Client: A methionine on one of the target's helices sits against the nanobody's framework. The target is the putative phosphoesterase BN1048_00331 from Staphylococcaceae, possibly just one domain of it.

Target sequence: MKFGIALFPSKKLQDTVNQYRKRYDARYSYIAPHITVKEAFEAEEHEKPQIAEFIKQVAAKHQPTEIEIKKVSSFAPKKQVVYFKVEPNETLSSIHDAFNEGGFYGKASHPFVPHFTLAQEDTAQKFEDTLSHLQMIGIEHSETLDKISLCVQLDNGIWHVTETFKLGQQ

Starting nanobody: EVQLVESGGGLVQPGGSLRLSCAASGGTFSSSSIGWFRQAPGKEREFVAAITVSTGFAAYADSVKGRFTISADNSKNTAYLQMNSLKPEDTAVYYCAKGRGFNQFDWGQGTLVTVSS

How does the binder meet this site?

Consultant: All structures and outcomes here are model predictions, untested by experiment. Numbering runs sequentially along each chain, with no antibody scheme. The methionine is the target's Met136, surrounded by the binder's Ser33, Phe37, Phe47, Ala50 and Phe105. Nearby, CDR1 and CDR2 hydrogen-bond to the target's Asp129, and CDR3 meets its Gln135. Every edit is to the binder, and each round is compared with the template, the best design so far.

Client: What comes of Gly35Phe in CDR1 with Ile51Leu in CDR2?

Consultant: The pair ranks lower. Gly35 grazes the target's Met136 and Ile51 its His133, but the variant cannot be placed reliably. A ring replacing glycine may crowd the methionine.

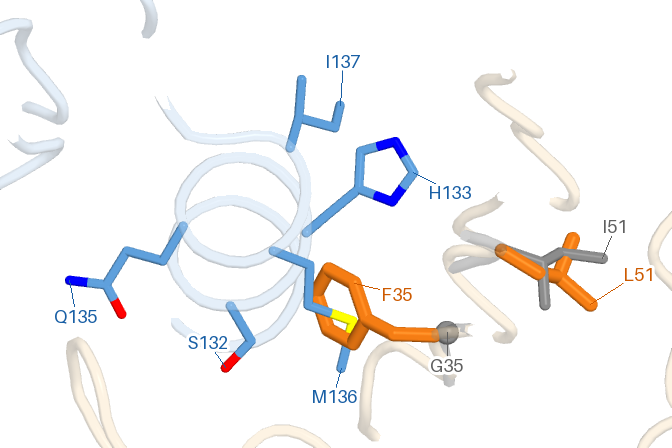
Gly35Phe and Ile51Leu are overlaid on the template's pose near His133 and Met136, with old side chains gray, new ones orange and target residues blue. These views use one predicted model apiece and draw its polar contacts as dashes; the text follows the consensus of the predictions, so the two can differ.

Client: And Ser33Ile in CDR1 with Phe102Trp in CDR3?

Consultant: This is inferior by the score, and its pose is uncertain. Ser33 hydrogen-bonds to the target's backbone at Asp129 and His133, which an isoleucine side chain cannot do. Phe102 only brushes the target's Gln135, so the serine is the likelier loss.

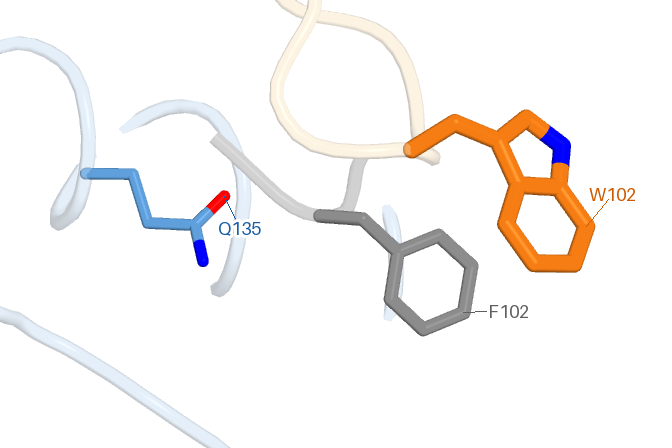
Phe102Trp is overlaid on the template's pose beside Gln135.

Client: How about Ile34Glu in CDR1 and Val53Gly in CDR2?

Consultant: They outperform in silico and enter the template. Val53 has no lasting contact, whereas Gly53 makes a backbone hydrogen bond to the target's Asp129. Position 34 still just grazes Met136, and the binder's Asn103 loses its backbone bond to Gln135. The new bond may explain the gain, though neither edit is isolated.

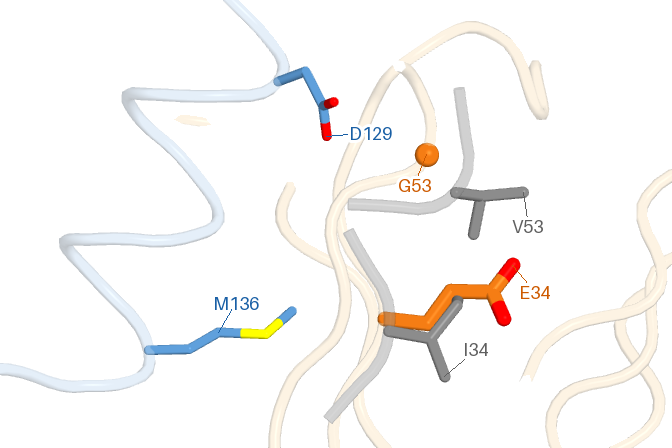
Val53Gly and Ile34Glu appear with Asp129 and Met136.

Client: What about Gly35Arg, Thr52Asn and Phe102Ala, one in each CDR?

Consultant: They rank far lower, with no dependable pose. Thr52 rests against the target's His133, while Phe102 has no stable contact to lose. A long, charged arginine seems ill suited beside Met136, but disturbing Thr52 could matter too.

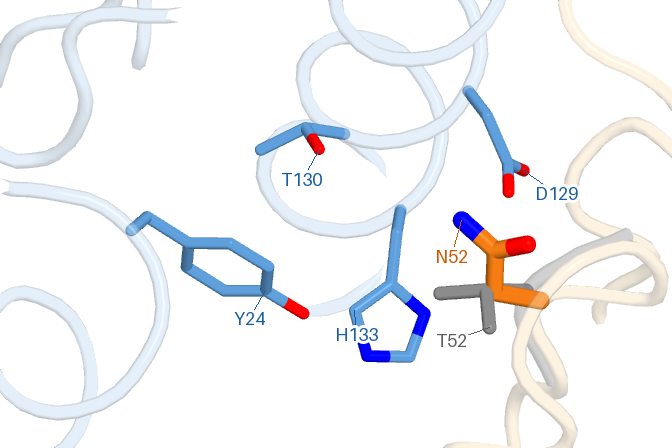
Thr52Asn is overlaid on the template's pose near Tyr24, Asp129 and His133.

Client: And Ser54His in CDR2 with Gly99Ser in CDR3?

Consultant: These are predicted to diminish binding. Ser54 bonds to the target's Asp129 through both backbone and hydroxyl. Histidine keeps the backbone bond, but its side chain bonds to Gln125 instead. Ser99 now leans against the target's Ser132, and the binder's Ser33 gains a bond there, while Asn103 loses one to Gln135. The additions apparently do not repay the losses.

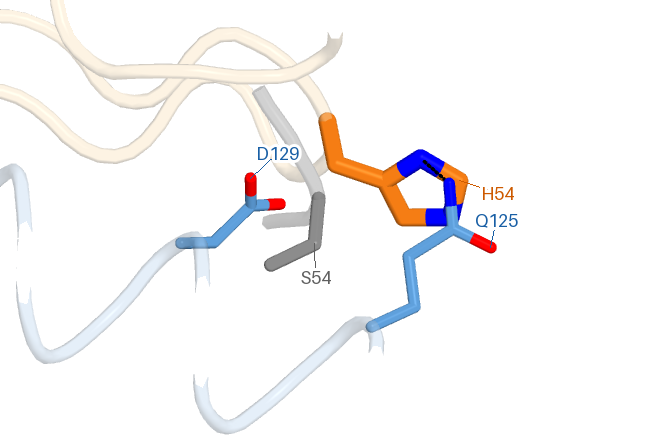
Ser54His is shown with Gln125 and Asp129.

Client: What do Ser31Val in CDR1 and Gly53Arg in CDR2 do?

Consultant: They rank about level, so the template stays. Valine lies against the target's Gln125 as serine does, and arginine retains the backbone bond to Asp129. That bond evidently does not require glycine.

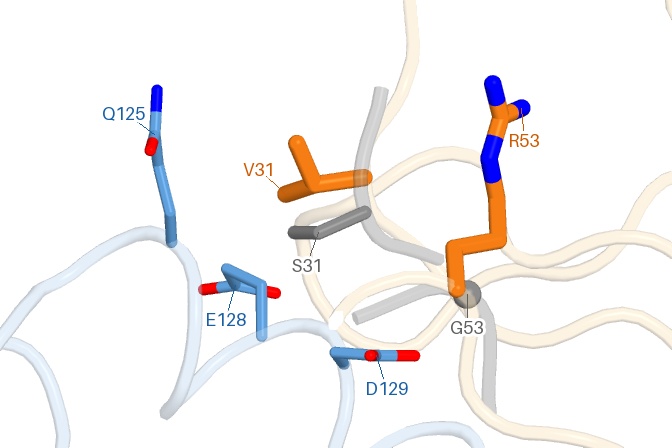
Ser31Val and Gly53Arg appear near Gln125, Glu128 and Asp129.

Client: How do Ser32Tyr in CDR1 and Phe102Gly in CDR3 fare?

Consultant: They are superior by the score, and both are kept. Tyr32 only skims the target's Asp129, like the serine, and Gly102 comes faintly into contact with Glu128. Such light contacts do not explain the gain.

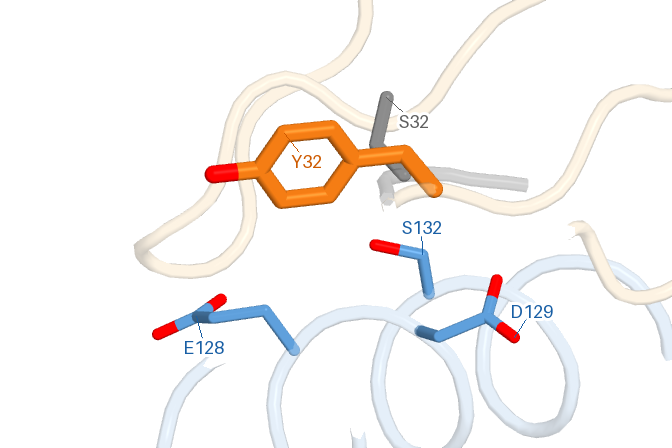
Ser32Tyr is drawn with Glu128, Asp129 and Ser132.

Client: What about Ser33Thr, Phe57Ser and Asn103Tyr, in CDR1, CDR2 and CDR3?

Consultant: The trio underperforms badly in silico. Thr33 still bonds to the target's Asp129 backbone and touches Ser132, His133 and Met136, but its own backbone bond to Asp129 is gone. Ser57 trades the ring's contact with Arg23 and His133 for a hydrogen bond to Arg23. Tyr103 reaches the target's Lys71 and Val72 and holds Gln135 through its backbone. The wider reach may not offset the losses at 33 and 57.

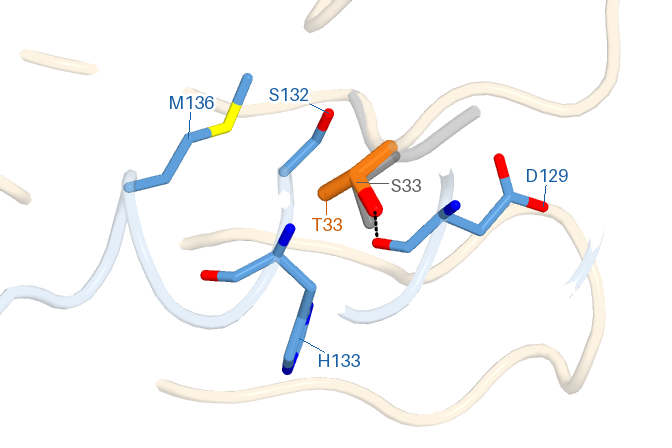
Ser33Thr sits among Asp129, Ser132, His133 and Met136.

Client: And Ser31Asp, Phe57Trp and Gly102Val, again across the three loops?

Consultant: They are far inferior by the score, leaving the pose unresolved. Ser31 lies near the target's Glu128 and Asp129, which could repel an aspartate. Tryptophan may not fit where Phe57 meets Arg23 and His133, and valine adds bulk near Glu128. Any could be responsible.

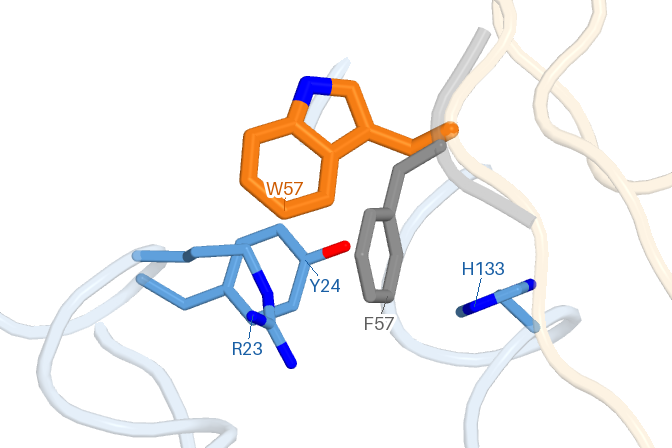
Phe57Trp is overlaid on the template's pose near Arg23, Tyr24 and His133.

Client: What happens with Ser33Arg in CDR1 and Gly102Leu in CDR3?

Consultant: They are predicted to diminish binding sharply, and no trustworthy pose emerges. Arginine might seem to suit the target's Asp129, but Ser33 sits close enough to bond with its backbone, probably leaving little room. Leucine near Glu128 may contribute.

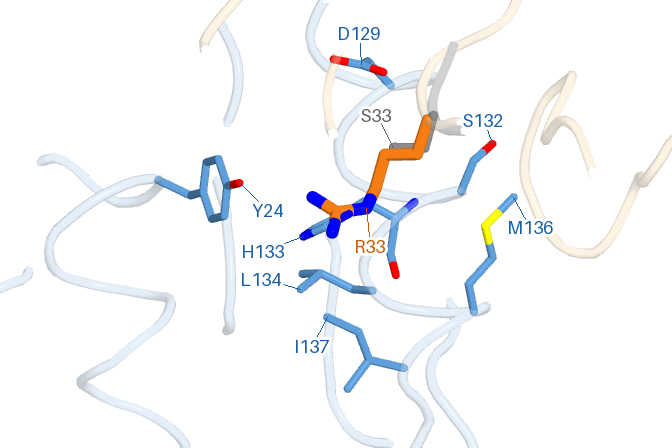
Ser33Arg is overlaid on the template's pose near Asp129, Ser132, His133 and Met136.

Client: How about Gly56Lys in CDR2, with Arg100Lys and Gly101Ser in CDR3?

Consultant: This set ranks higher and joins the template. Positions 56 and 100 make no lasting contact before or after, and 101 still just brushes the target's Glu128. The binder's Ser33 gains a backbone bond to Ser132, so the benefit may be indirect, through loop shape.

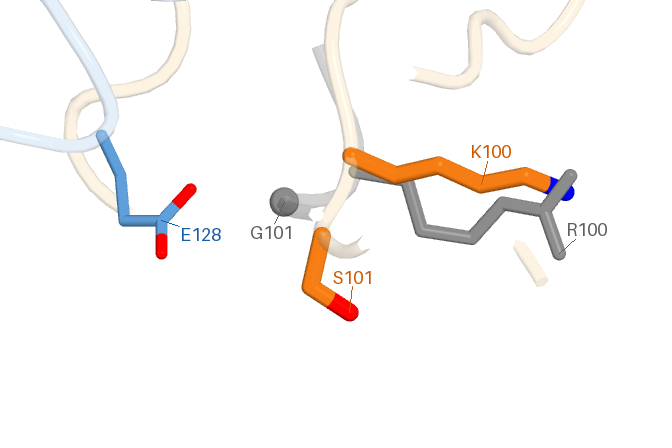
Gly101Ser and Arg100Lys are shown with Glu128.

Client: And Tyr32Phe, Ser54Gly and Gly99Arg, in CDR1, CDR2 and CDR3?

Consultant: They rank much lower, without a credible pose. Tyr32 by now rests against the target's Glu128, and Ser54's side chain bonds to Asp129. Both lose their hydroxyls, while arginine adds bulk where Gly99 grazes Ser132 and Met136. These effects cannot be separated.

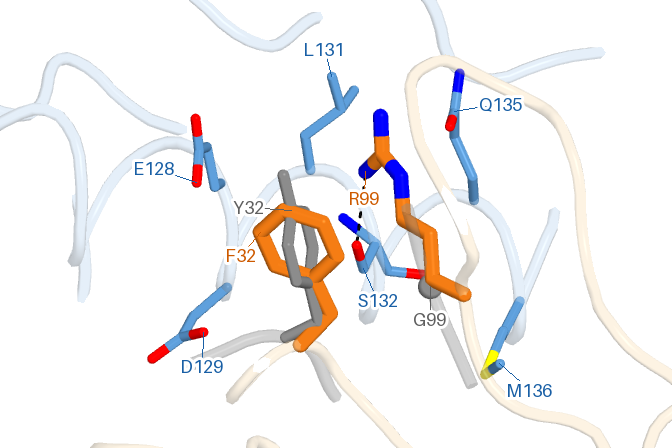
Gly99Arg and Tyr32Phe appear with Glu128, Ser132 and Met136.

Client: What of Ser31Asp, Ser33Ile and Gly35Arg, all in CDR1?

Consultant: Together they underperform heavily in silico, and the placement is unreliable. The likely costs are an acid near the target's Asp129, loss of Ser33's hydroxyl bonds to that residue, and crowding at Met136.

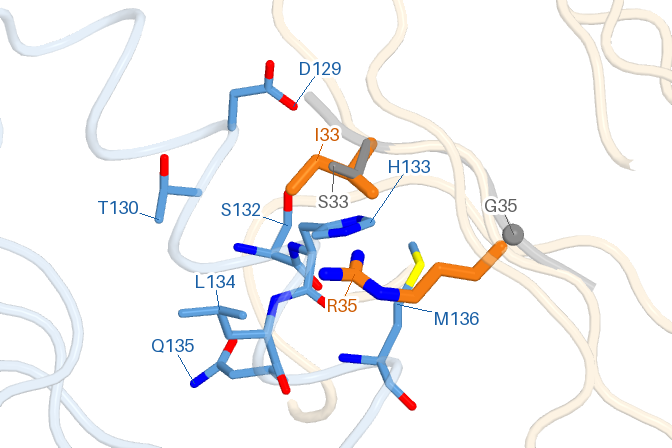
Ser33Ile and Gly35Arg are overlaid on the template's pose near Asp129, His133 and Met136.

Client: And Gly35Glu in CDR1 with Asn103Phe in CDR3?

Consultant: The pair is far inferior by the score, with no settled pose. Glutamate would put charge beside the target's nonpolar Met136, and phenylalanine cannot replace Asn103's side-chain hydrogen bond to Gln135.

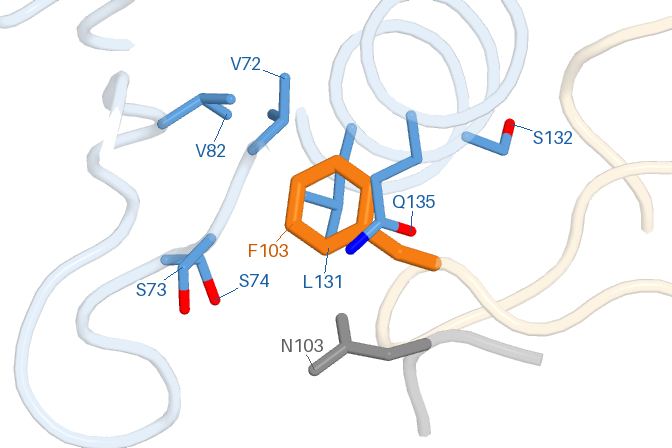
Asn103Phe is overlaid on the template's pose near Val72, Ser74 and Gln135.

Client: What comes of Ser31Arg and Glu34Asp in CDR1, with Asn103Asp in CDR3?

Consultant: They are predicted to boost binding and are carried forward. Where Ser31 hardly reaches the target, Arg31 lies along Gln125 and Glu128, forms a salt bridge with Glu128 and bonds to Asp129 backbone to backbone. Asp34 remains marginal at Met136, and Asp103 preserves the bond to Gln135. A positive charge on this acidic patch is the likeliest cause, though it is not isolated.

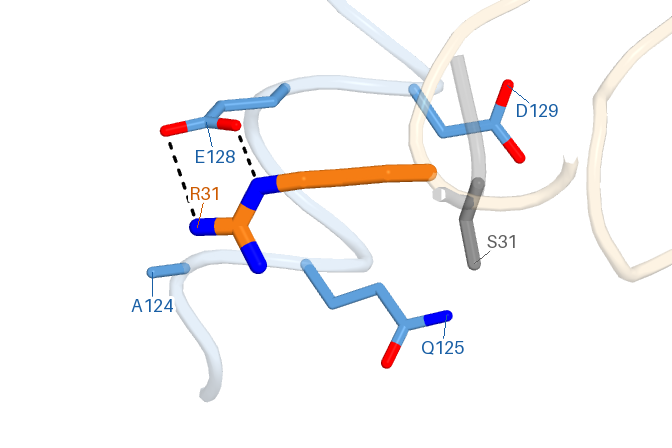
Ser31Arg is shown with Gln125, Glu128 and Asp129.

Client: How about Ser33Asp in CDR1 and Ile51Asp in CDR2?

Consultant: They rank far lower, and the pose is doubtful. Ser33 bonds to the target's Asp129, Ser132 and His133, and a carboxylate there would face Asp129's like charge. Ile51 scarcely meets His133, but charging it may disturb the nanobody's own fold.

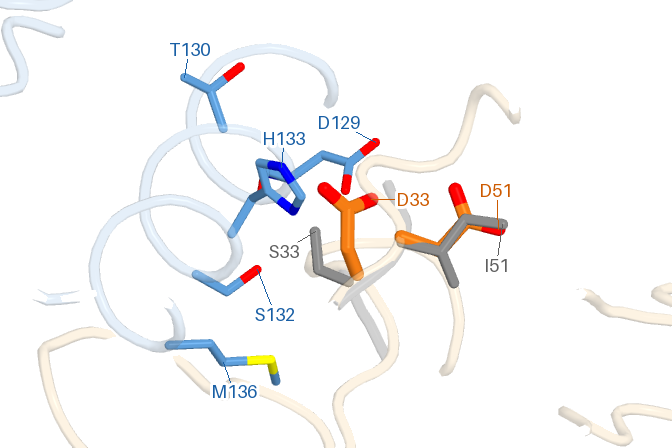
Ser33Asp and Ile51Asp are overlaid on the template's pose near Asp129, Ser132 and His133.

Client: And Arg31Ser, Phe57Ser and Phe105Leu, one per loop?

Consultant: These underperform in silico. Ser31 keeps the backbone bond to the target's Asp129 but drops the salt bridge, and the binder's Tyr32 loses a hydrogen bond it has by now formed with Glu128. Ser57 again swaps ring contact for a bond to Arg23. Leu105 keeps Met136 but lets go of Gln135. Each loss may count.

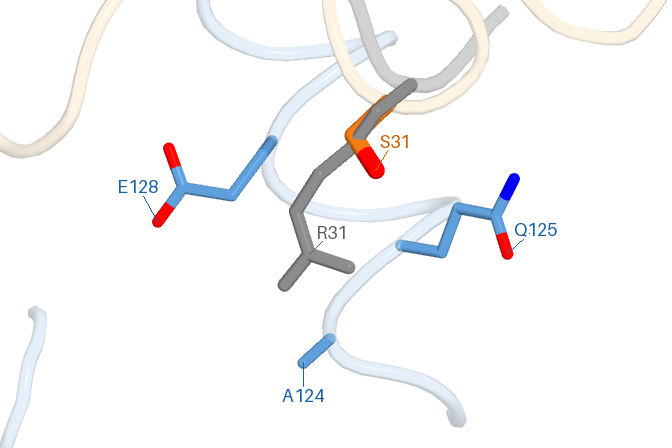
Arg31Ser appears with Ala124, Gln125 and Glu128.

Client: What about Arg31Thr and Tyr32Ala in CDR1?

Consultant: They are inferior by the score. The salt bridge and the tyrosine's hydrogen bond to the target's Glu128 both vanish, and the shorter side chains only skim the helix. This suggests that the pair's hold on Glu128 matters.

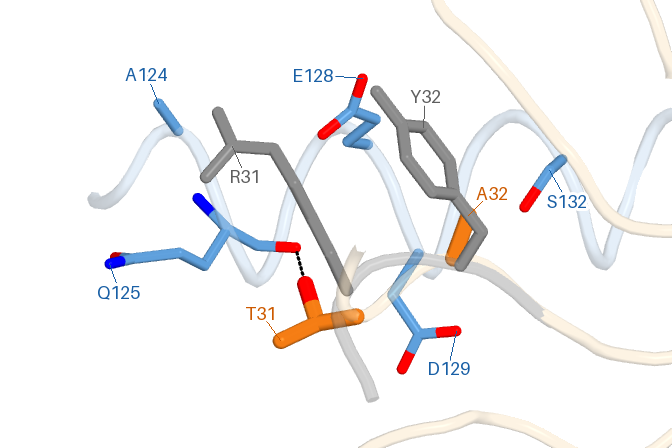
Arg31Thr and Tyr32Ala are drawn near Gln125, Glu128, Asp129 and Ser132.

Client: Which design comes out best overall?

Consultant: The template from the Ser31Arg round ranks far higher than the start, and its predicted interface is confident. It carries Ser31Arg, Ser32Tyr, Ile34Asp, Val53Gly, Gly56Lys, Arg100Lys, Gly101Ser, Phe102Gly and Asn103Asp.

Final sequence: EVQLVESGGGLVQPGGSLRLSCAASGGTFSRYSDGWFRQAPGKEREFVAAITGSTKFAAYADSVKGRFTISADNSKNTAYLQMNSLKPEDTAVYYCAKGKSGDQFDWGQGTLVTVSS

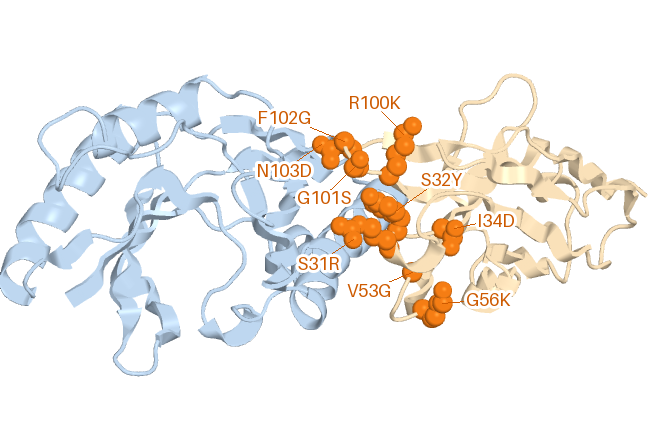
The final complex shows the target in pale blue, the binder in pale orange and side chains that differ from the start as orange spheres.

Client: So what does this target want from a binder?

Consultant: The predictions favor small hydroxyl side chains around its Asp129: the binder's Ser33 and Ser54, supported by a backbone bond from position 53, where glycine or arginine serves. Its Glu128 suits a long positive residue at 31 and tyrosine at 32. Its Met136 and Ile137 are covered by the binder's nonpolar Phe37, Phe47, Ala50, Ala59 and Phe105, although only the last was varied. Phe57 against the target's Arg23, Thr52 against His133 and a small polar residue at 103 for Gln135 complete the interface.

Since the edits come in groups, the cautions are inferences. The predictions argue against replacing Ser33 or Ser54, enlarging Gly35 or Gly99, putting acids at 31 or 33, and trading away Phe57, even for a new hydrogen bond.